Student: The target is a PepSY domain-containing protein from Chloroflexota: MSPSETASQAAQAELARRLNVSAEQIQVVSIESVEWPDASLGCPQPGQMYIQVITPGYKVTLSAAGQRYEVHTDLKGRAVMCR

The starting antibody Fv, numbered sequentially along each chain, is: VH: EVQLVESGGGLIQPGGSLRLSCVVSGFSFNNNSLSWIRQAPGKGLEWVSVIYLSGSTHYADSVKGRFTISRDSSQNTLYLQMNSLRAEDTAVYYCARDGGGFDAWGQGTLVTVSS VL: DIQMTQSPSPLSASVGDRVTITCQASQDVSDYLNWYQQKPGKAPKLLIHDASTLQAGVPSRFSGSGSGTDFTFTISSLQPEDIATYYCQQDDDEPYTFGGGTKVEIK

In silico complex, binder last:
């Protein structure tokens, strides 16, 4: 499985978990390759420290029931949502 | 070098059918959903339809049941099949890439629905 | 459907003027608000996505701000090449809807 396919699947799974729906109900709008500045994947939490290493990953835009969501990933399938 | 090129527009009578094509290059259907967006002469922009990476399709209410979006990944081509055309469907039709905003557009193809 | 109301339209200004266009959504769209420039006979061009993020290659005189329902697009110093119609568009919820456009002209 390519890194972008891994990221897409991880992003869908994370949003599905958060919305309590099946991942098959989530559409992928776009997948963009990004170099995140650190291990927060562009979603830093106030007061937290992150390893300051450029972290390759993806910005995955998803749609669930027509509503848009953004999930950030690394190459290994770790997925976070800033909101 | 992202490019989208629409074709298939023309003059058609009400009730007729027309198929638009959009040939894409410089990006993969695996990375971006694609939409059709139209603009009636002298008017604003209206989103018409999307095809998502999975192949799932969604439509504006004004075209549901009459228009069908589809794609052929082997030909890098997006289609819009338009049936039961009405005068209010007269517009320039754009295909557009969705990358968190419609960040690449074709130059459009004109559809005129008139007697 | 989320209605997008743009003002003013039309707008006349002089070269060098600060130009402000507003866009109001009929419900909260968070920051899922885009701005497009369209010149006569051409396709729209995305200038700003997510309310305030400039697309690559877009001049810094263009800016956007706002969240929720009220959004502002600004040209800090109008140039002759900025003659165009500007559209806002929400992509928070389908159907993705556009404002009515603001035609910007030079006096």
């Amino acid at each position: 499985m390519s890194p972008s396919e891994t990221a897409s699947q991880a992003a869908q799974a994370e949003l599905a978990r958060r919305l309590n729906v099946s991942a098959e109900q989530i559409q992928v709008v776009s997948i963009e390759s990004v170099e995140w500045p650190d291990a927060s994947l562009g979603c830093p939490q106030p007061g937290q420290m992150y390893i300051q290493v450029i972290t390759p990953g993806y910005k995955v835009t998803l749609s669930a029931a027509g509503q848009r969501y953004e999930v950030h990933t690394d190459l290994k399938g770790r997925a976070v949502m800033c909101r | 070098e992202v490019q989208l090129v629409e074709s298939g527009g023309g003059l058609i009578q009400p009730g007729g059918s027309l198929r638009l094509s959009c040939v894409v290059s410089g990006f993969s259907f695996n990375n971006n959903s694609l939409s059709w967006i139209r603009q009636a002469p002298g008017k604003g922009l209206e989103w018409v339809s999307v095809i998502y990476l999975s192949g799932s399709t969604h439509y504006a209410d004004s075209v549901k049941g009459r228009f069908t979006i589809s794609r052929d990944s082997s030909q890098n081509t997006l289609y819009l099949q338009m049936n039961s055309l009405r005068a209010e469907d007269t517009a320039v039709y754009y295909c557009a890439r969705d990358g968190g905003g419609f960040d690449a557009w074709g130059q459009g193809t004109l559809v005129t629905v008139s007697s | 459907d989320i209605q997008m109301t743009q003002s003013p339209s039309p707008l006349s200004a002089s070269v060098g003027d600060r130009v402000t266009i507003t866009c109001q959504a009929s419900q909260d769209v968070s920051d899922y608000l885009n701005w497009y420039q369209q010149k006569p006979g051409k396709a729209p061009k995305l200038l700003i996505h997510d309310a305030s993020t400039l697309q690559a290659g877009v001049p810094s005189r263009f800016s956007g701000s706002g969240s929720g329902t009220d959004f502002t697009f600004t040209i800090s110093s109008l140039q002759p090449e900025d003659i165009a119609t500007y559209y806002c568009q929400q992509d928070d919820d389908e159907p993705y809807t556009f404002g009515g456009g603001t035609k910007v002209e030079i006096k």

Tutor: All the structures and binding effects here are computed rather than measured, so they may be mistaken.

Student: The first trial is heavy-chain Ser54→Gln, in CDR-H2. The serine hydrogen-bonds to target Gln27. What happens?

Tutor: It scores above the starting design and becomes the working design. Gln54 hydrogen-bonds to target Gln12, on a helix, and heavy-chain Leu53 gains packing against target Val29. The longer side chain probably reaches a partner that serine cannot.

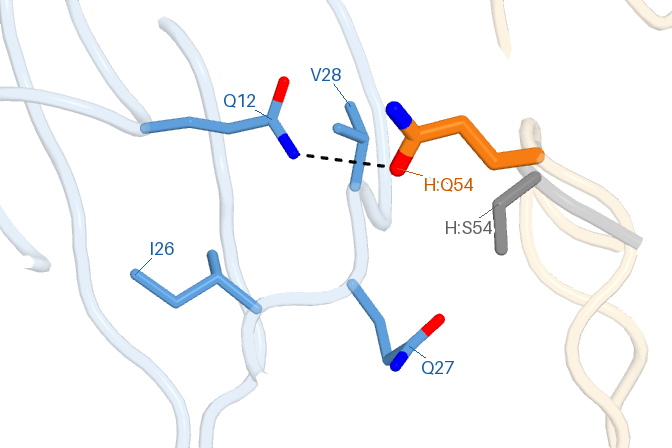
Heavy-chain Ser54→Gln near target Gln12, Ile26, Gln27 and Val28, with the old side chain gray, the new one orange and target residues blue. Only one of the repeated predictions is pictured each time, with dashes for its possible hydrogen bonds; some don't hold up in repeat predictions, and the text doesn't count them.

Student: What about heavy-chain Asn31→Phe with Leu53→Phe? Asn31 pairs its backbone with target Ile31. Leu53 does so with target Val28, and packs against Val28, Val29 and Ile31.

Tutor: The pair ranks far lower than the working design, which stays as it is. No reliable binding arrangement emerges, so there are no contacts to read. Rigid rings may crowd backbones that need to lie close, but this trial cannot say which mutation is responsible.

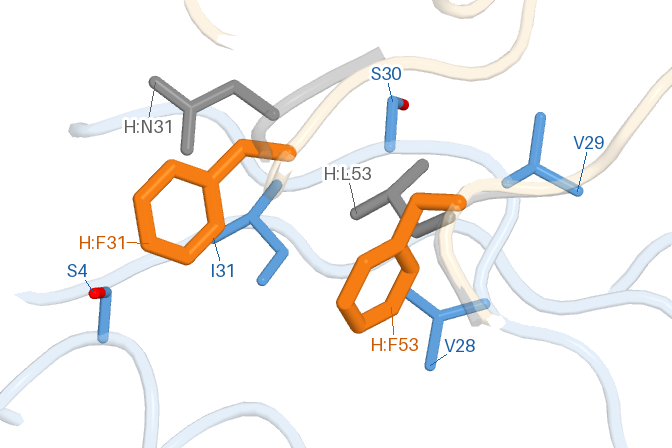
Heavy-chain Asn31→Phe and Leu53→Phe, with target Ser4 and Val28 through Ile31.

Student: Heavy-chain Asp98, in CDR-H3, rests against target Val29 and forms a salt bridge with target Arg68. How does Asp98→Glu fare?

Tutor: It is predicted to be harmless, but brings no gain, so Asp stays. Glutamate keeps both interactions, suggesting that the charge matters more than the exact length.

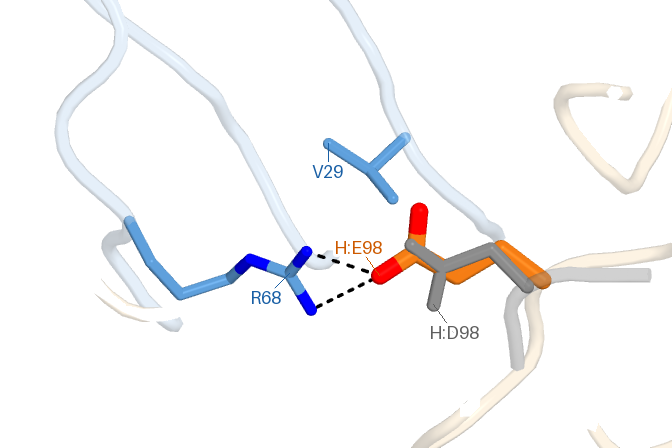
Heavy-chain Asp98→Glu beside target Val29 and Arg68.

Student: Now take light-chain Tyr32→Trp and Asp93→Arg. Tyr32 lies against target Arg68 and hydrogen-bonds to Arg83, while Asp93 only grazes target Ala65, Gly66 and Gln67.

Tutor: Together they score far above the working design, and both are kept. Trp32 spreads across target Thr61, Arg68, Tyr69, Glu70 and Arg83. Arg93 packs against target Gln67, and light-chain Asp50 gains a salt bridge to target Arg83. A broad aromatic face plausibly suits this arginine-rich surface, though the mutations share the credit.

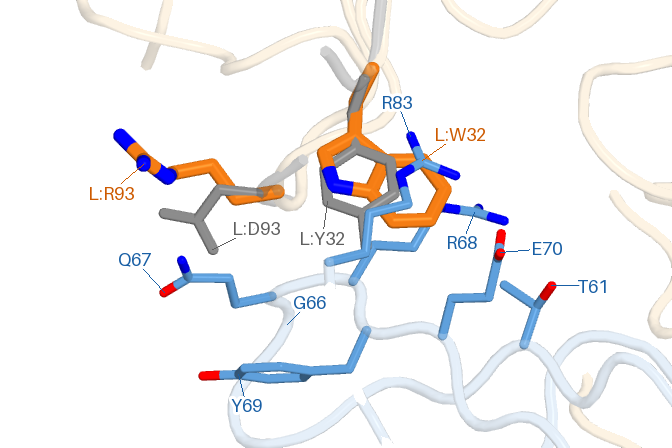
Light-chain Tyr32→Trp and Asp93→Arg, with target Thr61, Gly66 through Glu70, and Arg83.

Student: And heavy-chain Asp103→Ser with light-chain Glu94→Val? Asp103 has no lasting target contact. Glu94 packs against target Gly66 and shares a backbone hydrogen bond with it.

Tutor: That combination is predicted to be harmful and is dropped. Val94 keeps the backbone bond but loses the packing, and Ser103 stays clear of the target. Heavy-chain Gln54 and Ser56 also lose their contacts with target Gln12 and Gln27, respectively. Asp103 might support the shape of CDR-H3, but the contacts don't establish that.

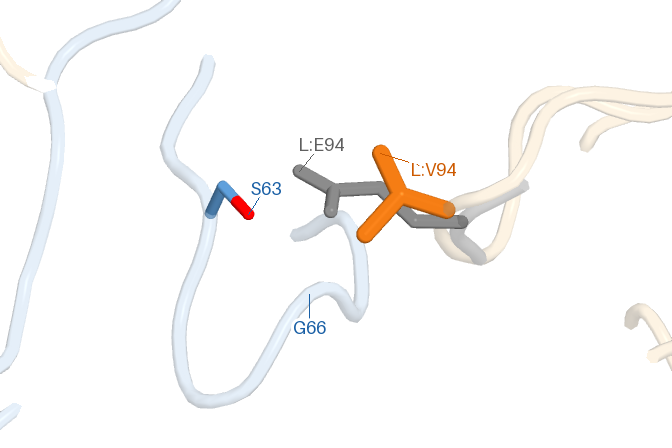
Light-chain Glu94→Val near target Ser63 and Gly66.

Student: The next trial combines heavy-chain Asn31→His and Leu53→Ile with light-chain Asp92→Asn and Glu94→Val. The old residues make backbone bonds to target Ile31, Val28, Arg68 and Gly66, respectively, and Leu53 and Glu94 also pack there.

Tutor: This ranks higher, and all four enter the working design. Those backbone bonds survive. His31 adds a hydrogen bond to target Ser4 and packs against Ile31, Ile53 extends its packing to target Ser30, and Asn92 hydrogen-bonds to target Gln67. Val94 now does pack against target Gly66.

Heavy-chain Gln54 and light-chain Arg93 gain bonds to the backbones of target Val28 and Ala65, respectively, although heavy-chain Ser56 leaves target Gln27 and light-chain Asp91 loses its backbone bond to target Arg68. The fit along both target strands seems closer overall, but no single mutation can claim the gain.

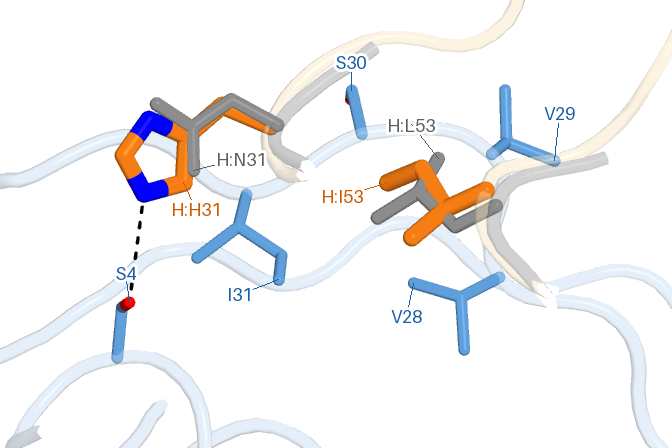
Heavy-chain Asn31→His and Leu53→Ile, with target Ser4 and Val28 through Ile31.

Student: What of light-chain Asp91→Gly and Val94→Ser? Asp91 packs against target Arg68 and forms a salt bridge with it, and Val94 sits on target Gly66.

Tutor: They score below the working design and are set aside. Gly91 makes a backbone bond to target Arg68, and Ser94 keeps the one to target Gly66, but the salt bridge and both residues' packing disappear. Light-chain Asp50 now packs against target Arg83, which apparently doesn't compensate.

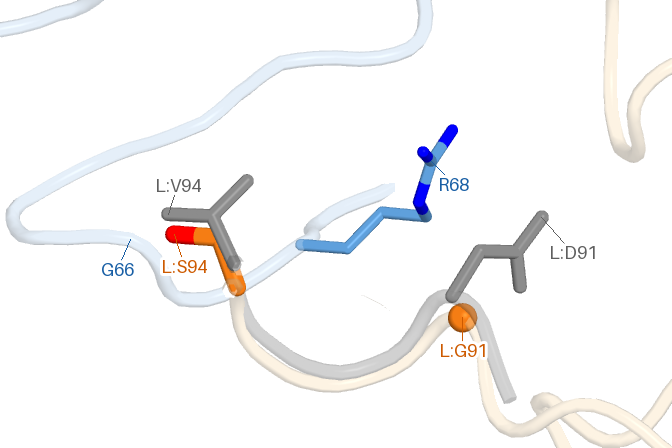
Light-chain Asp91→Gly and Val94→Ser beside target Gly66 and Arg68.

Student: Suppose light-chain Asp91→Arg, at that same salt bridge, comes with heavy-chain Ser33→Asn. Ser33 packs against target Val29 and bonds to its backbone through both backbone and side chain.

Tutor: The pair is predicted to be very harmful and is rejected. The complex has no dependable modelled structure. Arg91 could repel target Arg68, and Asn33 could be too large for the serine's place; either might be enough.

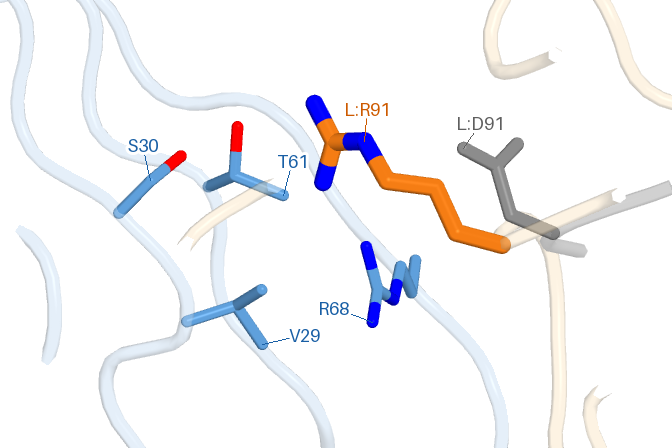
Light-chain Asp91→Arg, with target Val29, Ser30, Thr61 and Arg68.

Student: Heavy-chain Tyr52 lies across target Gln27, Val28, Val29 and Ser63. What does Tyr52→Gly do?

Tutor: It ranks far lower, so Tyr stays. Gly52 makes no stable contact with the target, though light-chain Asp91 regains its backbone bond to target Arg68. The ring probably supplies essential packing, and glycine may also loosen CDR-H2.

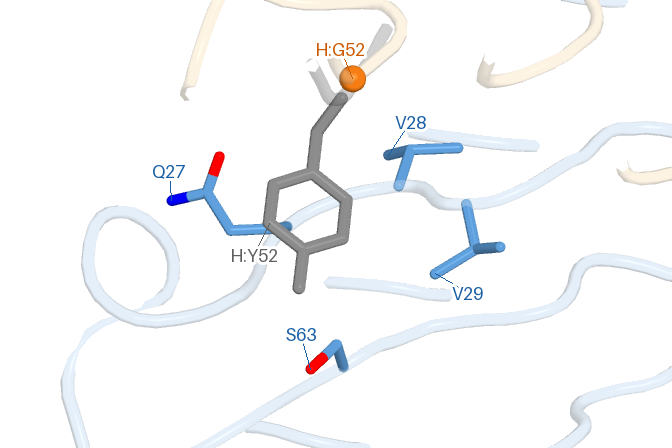
Heavy-chain Tyr52→Gly near target Gln27, Val28, Val29 and Ser63.

Student: How about light-chain Arg93→Lys? The arginine hydrogen-bonds to the backbone of target Ala65 and to Gln67, against which it also packs.

Tutor: It scores about level with the working design, which keeps Arg. Lys93 merely brushes target Ala65, Gly66 and Gln67, so the arginine's bonds seem to add little. Exposed polar groups can often bond with water just as well.

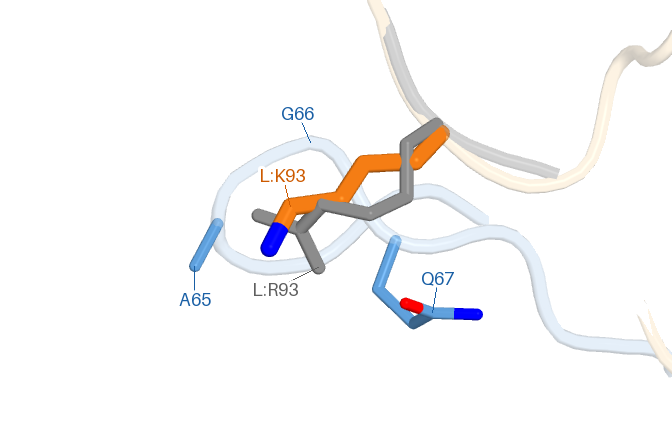
Light-chain Arg93→Lys beside target Ala65, Gly66 and Gln67.

Student: Another trial joins heavy-chain Ile53→Phe with light-chain Trp32→Tyr, Asp50→Ala and Arg93→Tyr. Ile53 covers target Val28 through Ile31, and Trp32 covers target Arg68 through Glu70 plus Arg83. Asp50 pairs with target Arg83 but sits near the like-charged Glu70, and Arg93 bonds to target Ala65 and Gln67.

Tutor: The set scores far below the working design and is discarded. Its placement on the target is too uncertain to interpret. Phe53 is a suspect, having appeared in an earlier large drop, but a smaller ring at 32 and the removal of Asp50's charge could contribute.

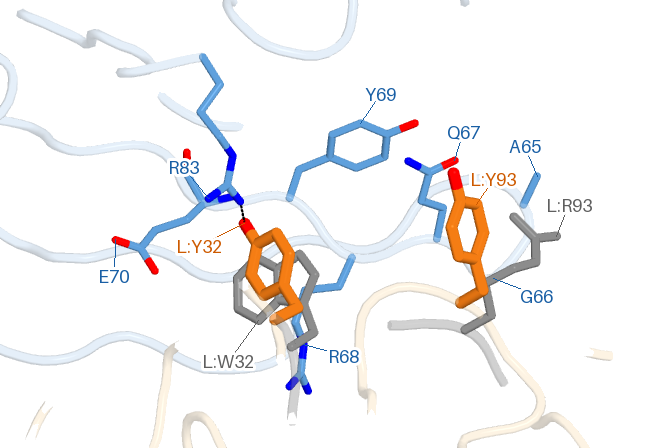
Light-chain Trp32→Tyr and Arg93→Tyr, with target Ala65 through Glu70 and Arg83.

Student: What about heavy-chain Ser33→Met alone, where the serine bonds to the backbone of target Val29?

Tutor: That is predicted to be very harmful, and Ser stays. Met33 still packs against target Val29, but the hydrogen bonds vanish and the antibody shifts. Heavy-chain His31 loses its bonds to target Ser4 and Ile31, while light-chain Asp31 and Asp50 end up near target Glu70 and Glu32, respectively, where like charges repel. Methionine likely needs more room than this site offers, and it lacks the hydroxyl.

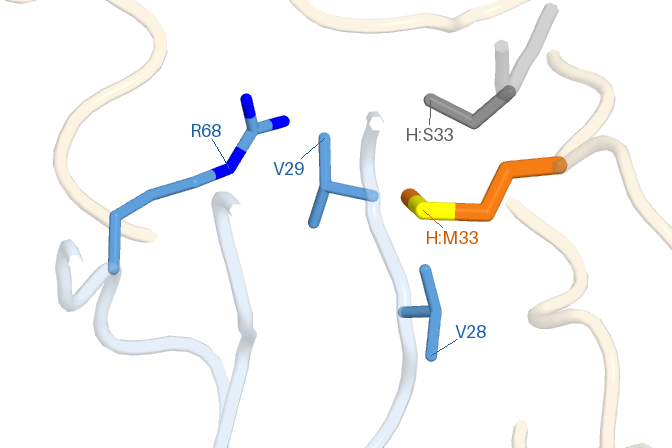
Heavy-chain Ser33→Met, with target Val28, Val29 and Arg68.

Student: And light-chain Arg93→Asn, at the position that bonds to target Ala65 and Gln67?

Tutor: It is predicted to be harmless, with no advantage, so Arg remains. Asn93 only skims target Gly66 and Gln67, and light-chain Asn92 loses its bond to that glutamine. Apparently position 93 needs neither length nor positive charge.

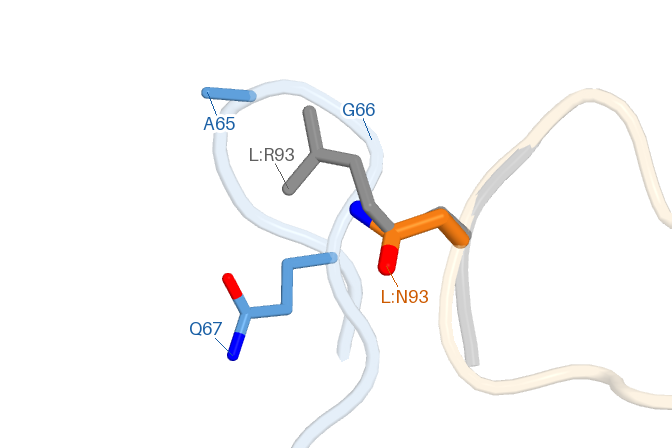
Light-chain Arg93→Asn beside target Ala65, Gly66 and Gln67.

Student: Then consider light-chain Trp32→Tyr with Arg93→Glu. Trp32 spans target Arg68, Tyr69, Glu70 and Arg83, and Arg93 leans on target Gln67.

Tutor: This ranks lower and is not kept. Tyr32 packs only against target Arg68, and Glu93 touches target Gln67 without hydrogen bonding. Light-chain Asp31 and Asp50 both lose their salt bridges to target Arg83. Since 93 tolerates Lys and Asn, the smaller ring is the likelier cause, although a negative charge at 93 could also cost something.

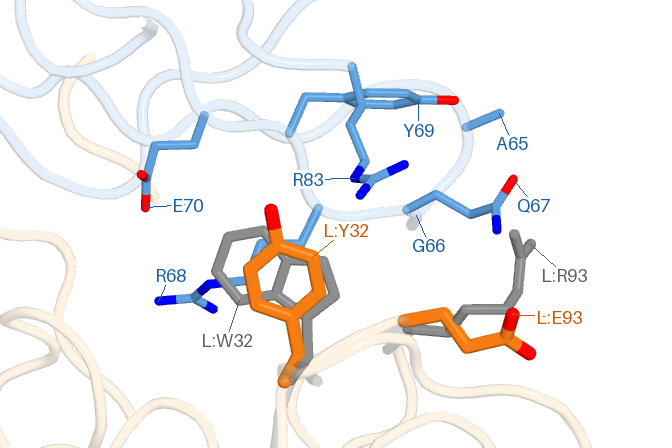
Light-chain Trp32→Tyr and Arg93→Glu, with target Ala65 through Glu70 and Arg83.

Student: How does heavy-chain Ile53→Phe do by itself? The isoleucine pairs its backbone with target Val28 and packs along Val28 through Ile31.

Tutor: It scores far below the working design, so Ile stays. Phe53 packs only against target Val28 and Ile31, and its backbone bond moves to Val29. Heavy-chain Ser33 loses its side-chain bond to that same target valine. The ring seems to upset the pairing along the strand, which could also explain both earlier trials containing Phe53.

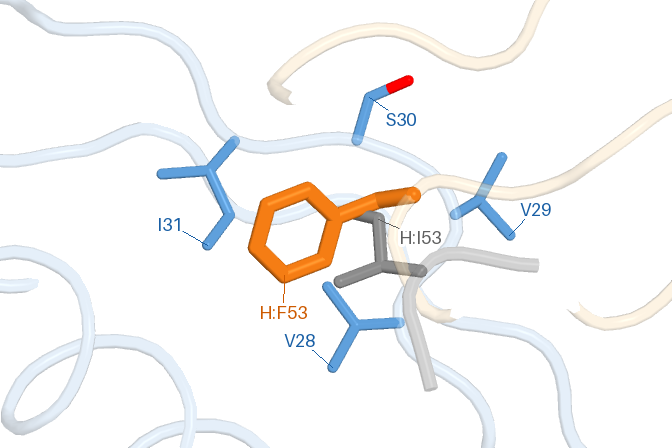
Heavy-chain Ile53→Phe along target Val28 through Ile31.

Student: Next come heavy-chain Asn30→Tyr, Gly99→Tyr and Gly100→Asn, with light-chain Asp50→Leu. Asn30 grazes target Ile31, both glycines graze target Ser30, and Gly100 also brushes target Arg68. Asp50 has its salt bridge to target Arg83, near Glu70.

Tutor: The group is predicted to be harmful and is dropped. Tyr99 packs against target Glu32 and Asn100 hydrogen-bonds to it, while Tyr30 and Leu50 make only glancing contact. The Asp50 salt bridge is gone, light-chain Trp32 leaves target Arg83, and heavy-chain Tyr52 leaves target Ser63. Those losses may outweigh the new contacts, though the mutations cannot be judged separately.

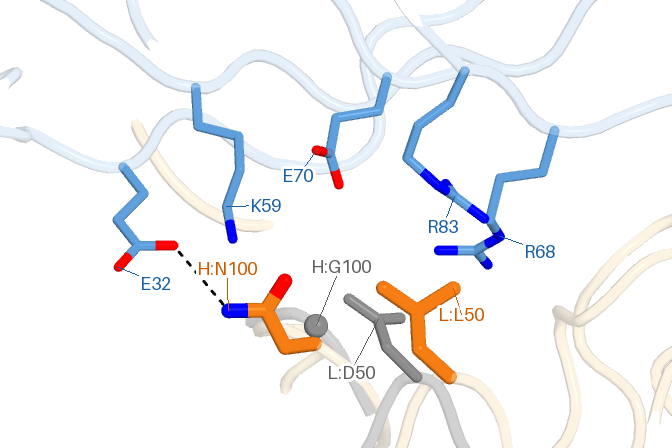
Light-chain Asp50→Leu and heavy-chain Gly100→Asn, with target Glu32, Lys59, Arg68, Glu70 and Arg83.

Student: What about heavy-chain Ser33→Gly with light-chain Asp31→Val? Ser33 grips target Val29, and Asp31 forms a salt bridge with target Arg83.

Tutor: They rank far lower, leaving the working design unchanged. Gly33 keeps only the backbone bond to target Val29, and Val31 has no persistent target contact. Light-chain Trp32 and Asp50 also lose hold of target Arg83. Both the missing hydroxyl and the missing charge plausibly matter.

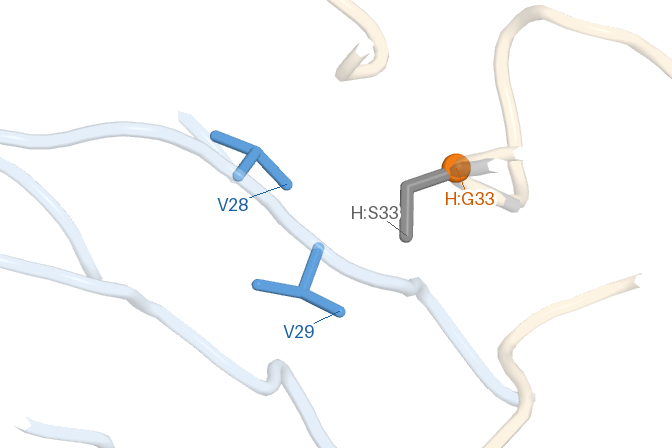
Heavy-chain Ser33→Gly beside target Val28 and Val29.

Student: Which design comes out best overall?

Tutor: The one carrying heavy-chain Asn31→His, Leu53→Ile and Ser54→Gln, with light-chain Tyr32→Trp, Asp92→Asn, Asp93→Arg and Glu94→Val. It scores far above the starting design, and its interface is predicted with confidence.

Its sequence is: VH: EVQLVESGGGLIQPGGSLRLSCVVSGFSFNHNSLSWIRQAPGKGLEWVSVIYIQGSTHYADSVKGRFTISRDSSQNTLYLQMNSLRAEDTAVYYCARDGGGFDAWGQGTLVTVSS VL: DIQMTQSPSPLSASVGDRVTITCQASQDVSDWLNWYQQKPGKAPKLLIHDASTLQAGVPSRFSGSGSGTDFTFTISSLQPEDIATYYCQQDNRVPYTFGGGTKVEIK

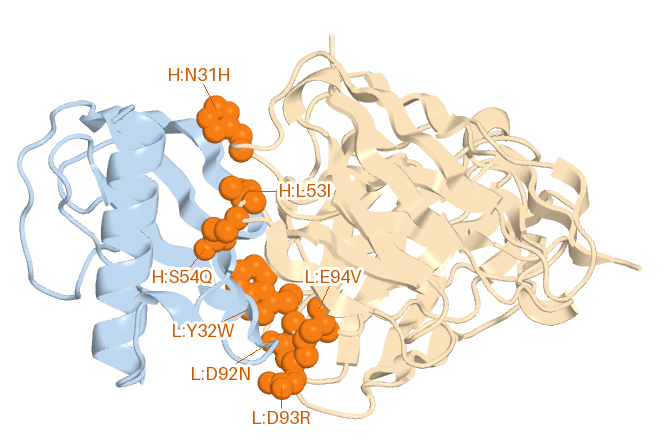
The whole final complex, with the target pale blue, the binder pale orange and side chains that differ from the start as orange spheres.

Student: So what does this target want from a binder?

Tutor: The predictions favor a close fit along two strands. At target Gln27 through Ile31, they favor backbone pairing by heavy-chain 31, 33 and 53, with a small hydroxyl side chain at 33, a broad ring at 52, an aliphatic residue at 53 and a long polar Gln at 54.

Around target Arg68 and Arg83, they favor Trp at light-chain 32 and acidic partners: heavy-chain Asp or Glu98 and light-chain Asp91 for Arg68, and light-chain Asp31 and Asp50 for Arg83. Light-chain 92 and 94 supply backbone bonds, while 93 accepts Arg, Lys or Asn.

The clearest things to avoid are Phe at heavy-chain 53, Met at heavy-chain 33 and Gly at heavy-chain 52. The predictions also disfavor other replacements of heavy-chain Ser33 and removal of the acids facing the target's arginines, although that evidence comes only from combined mutations.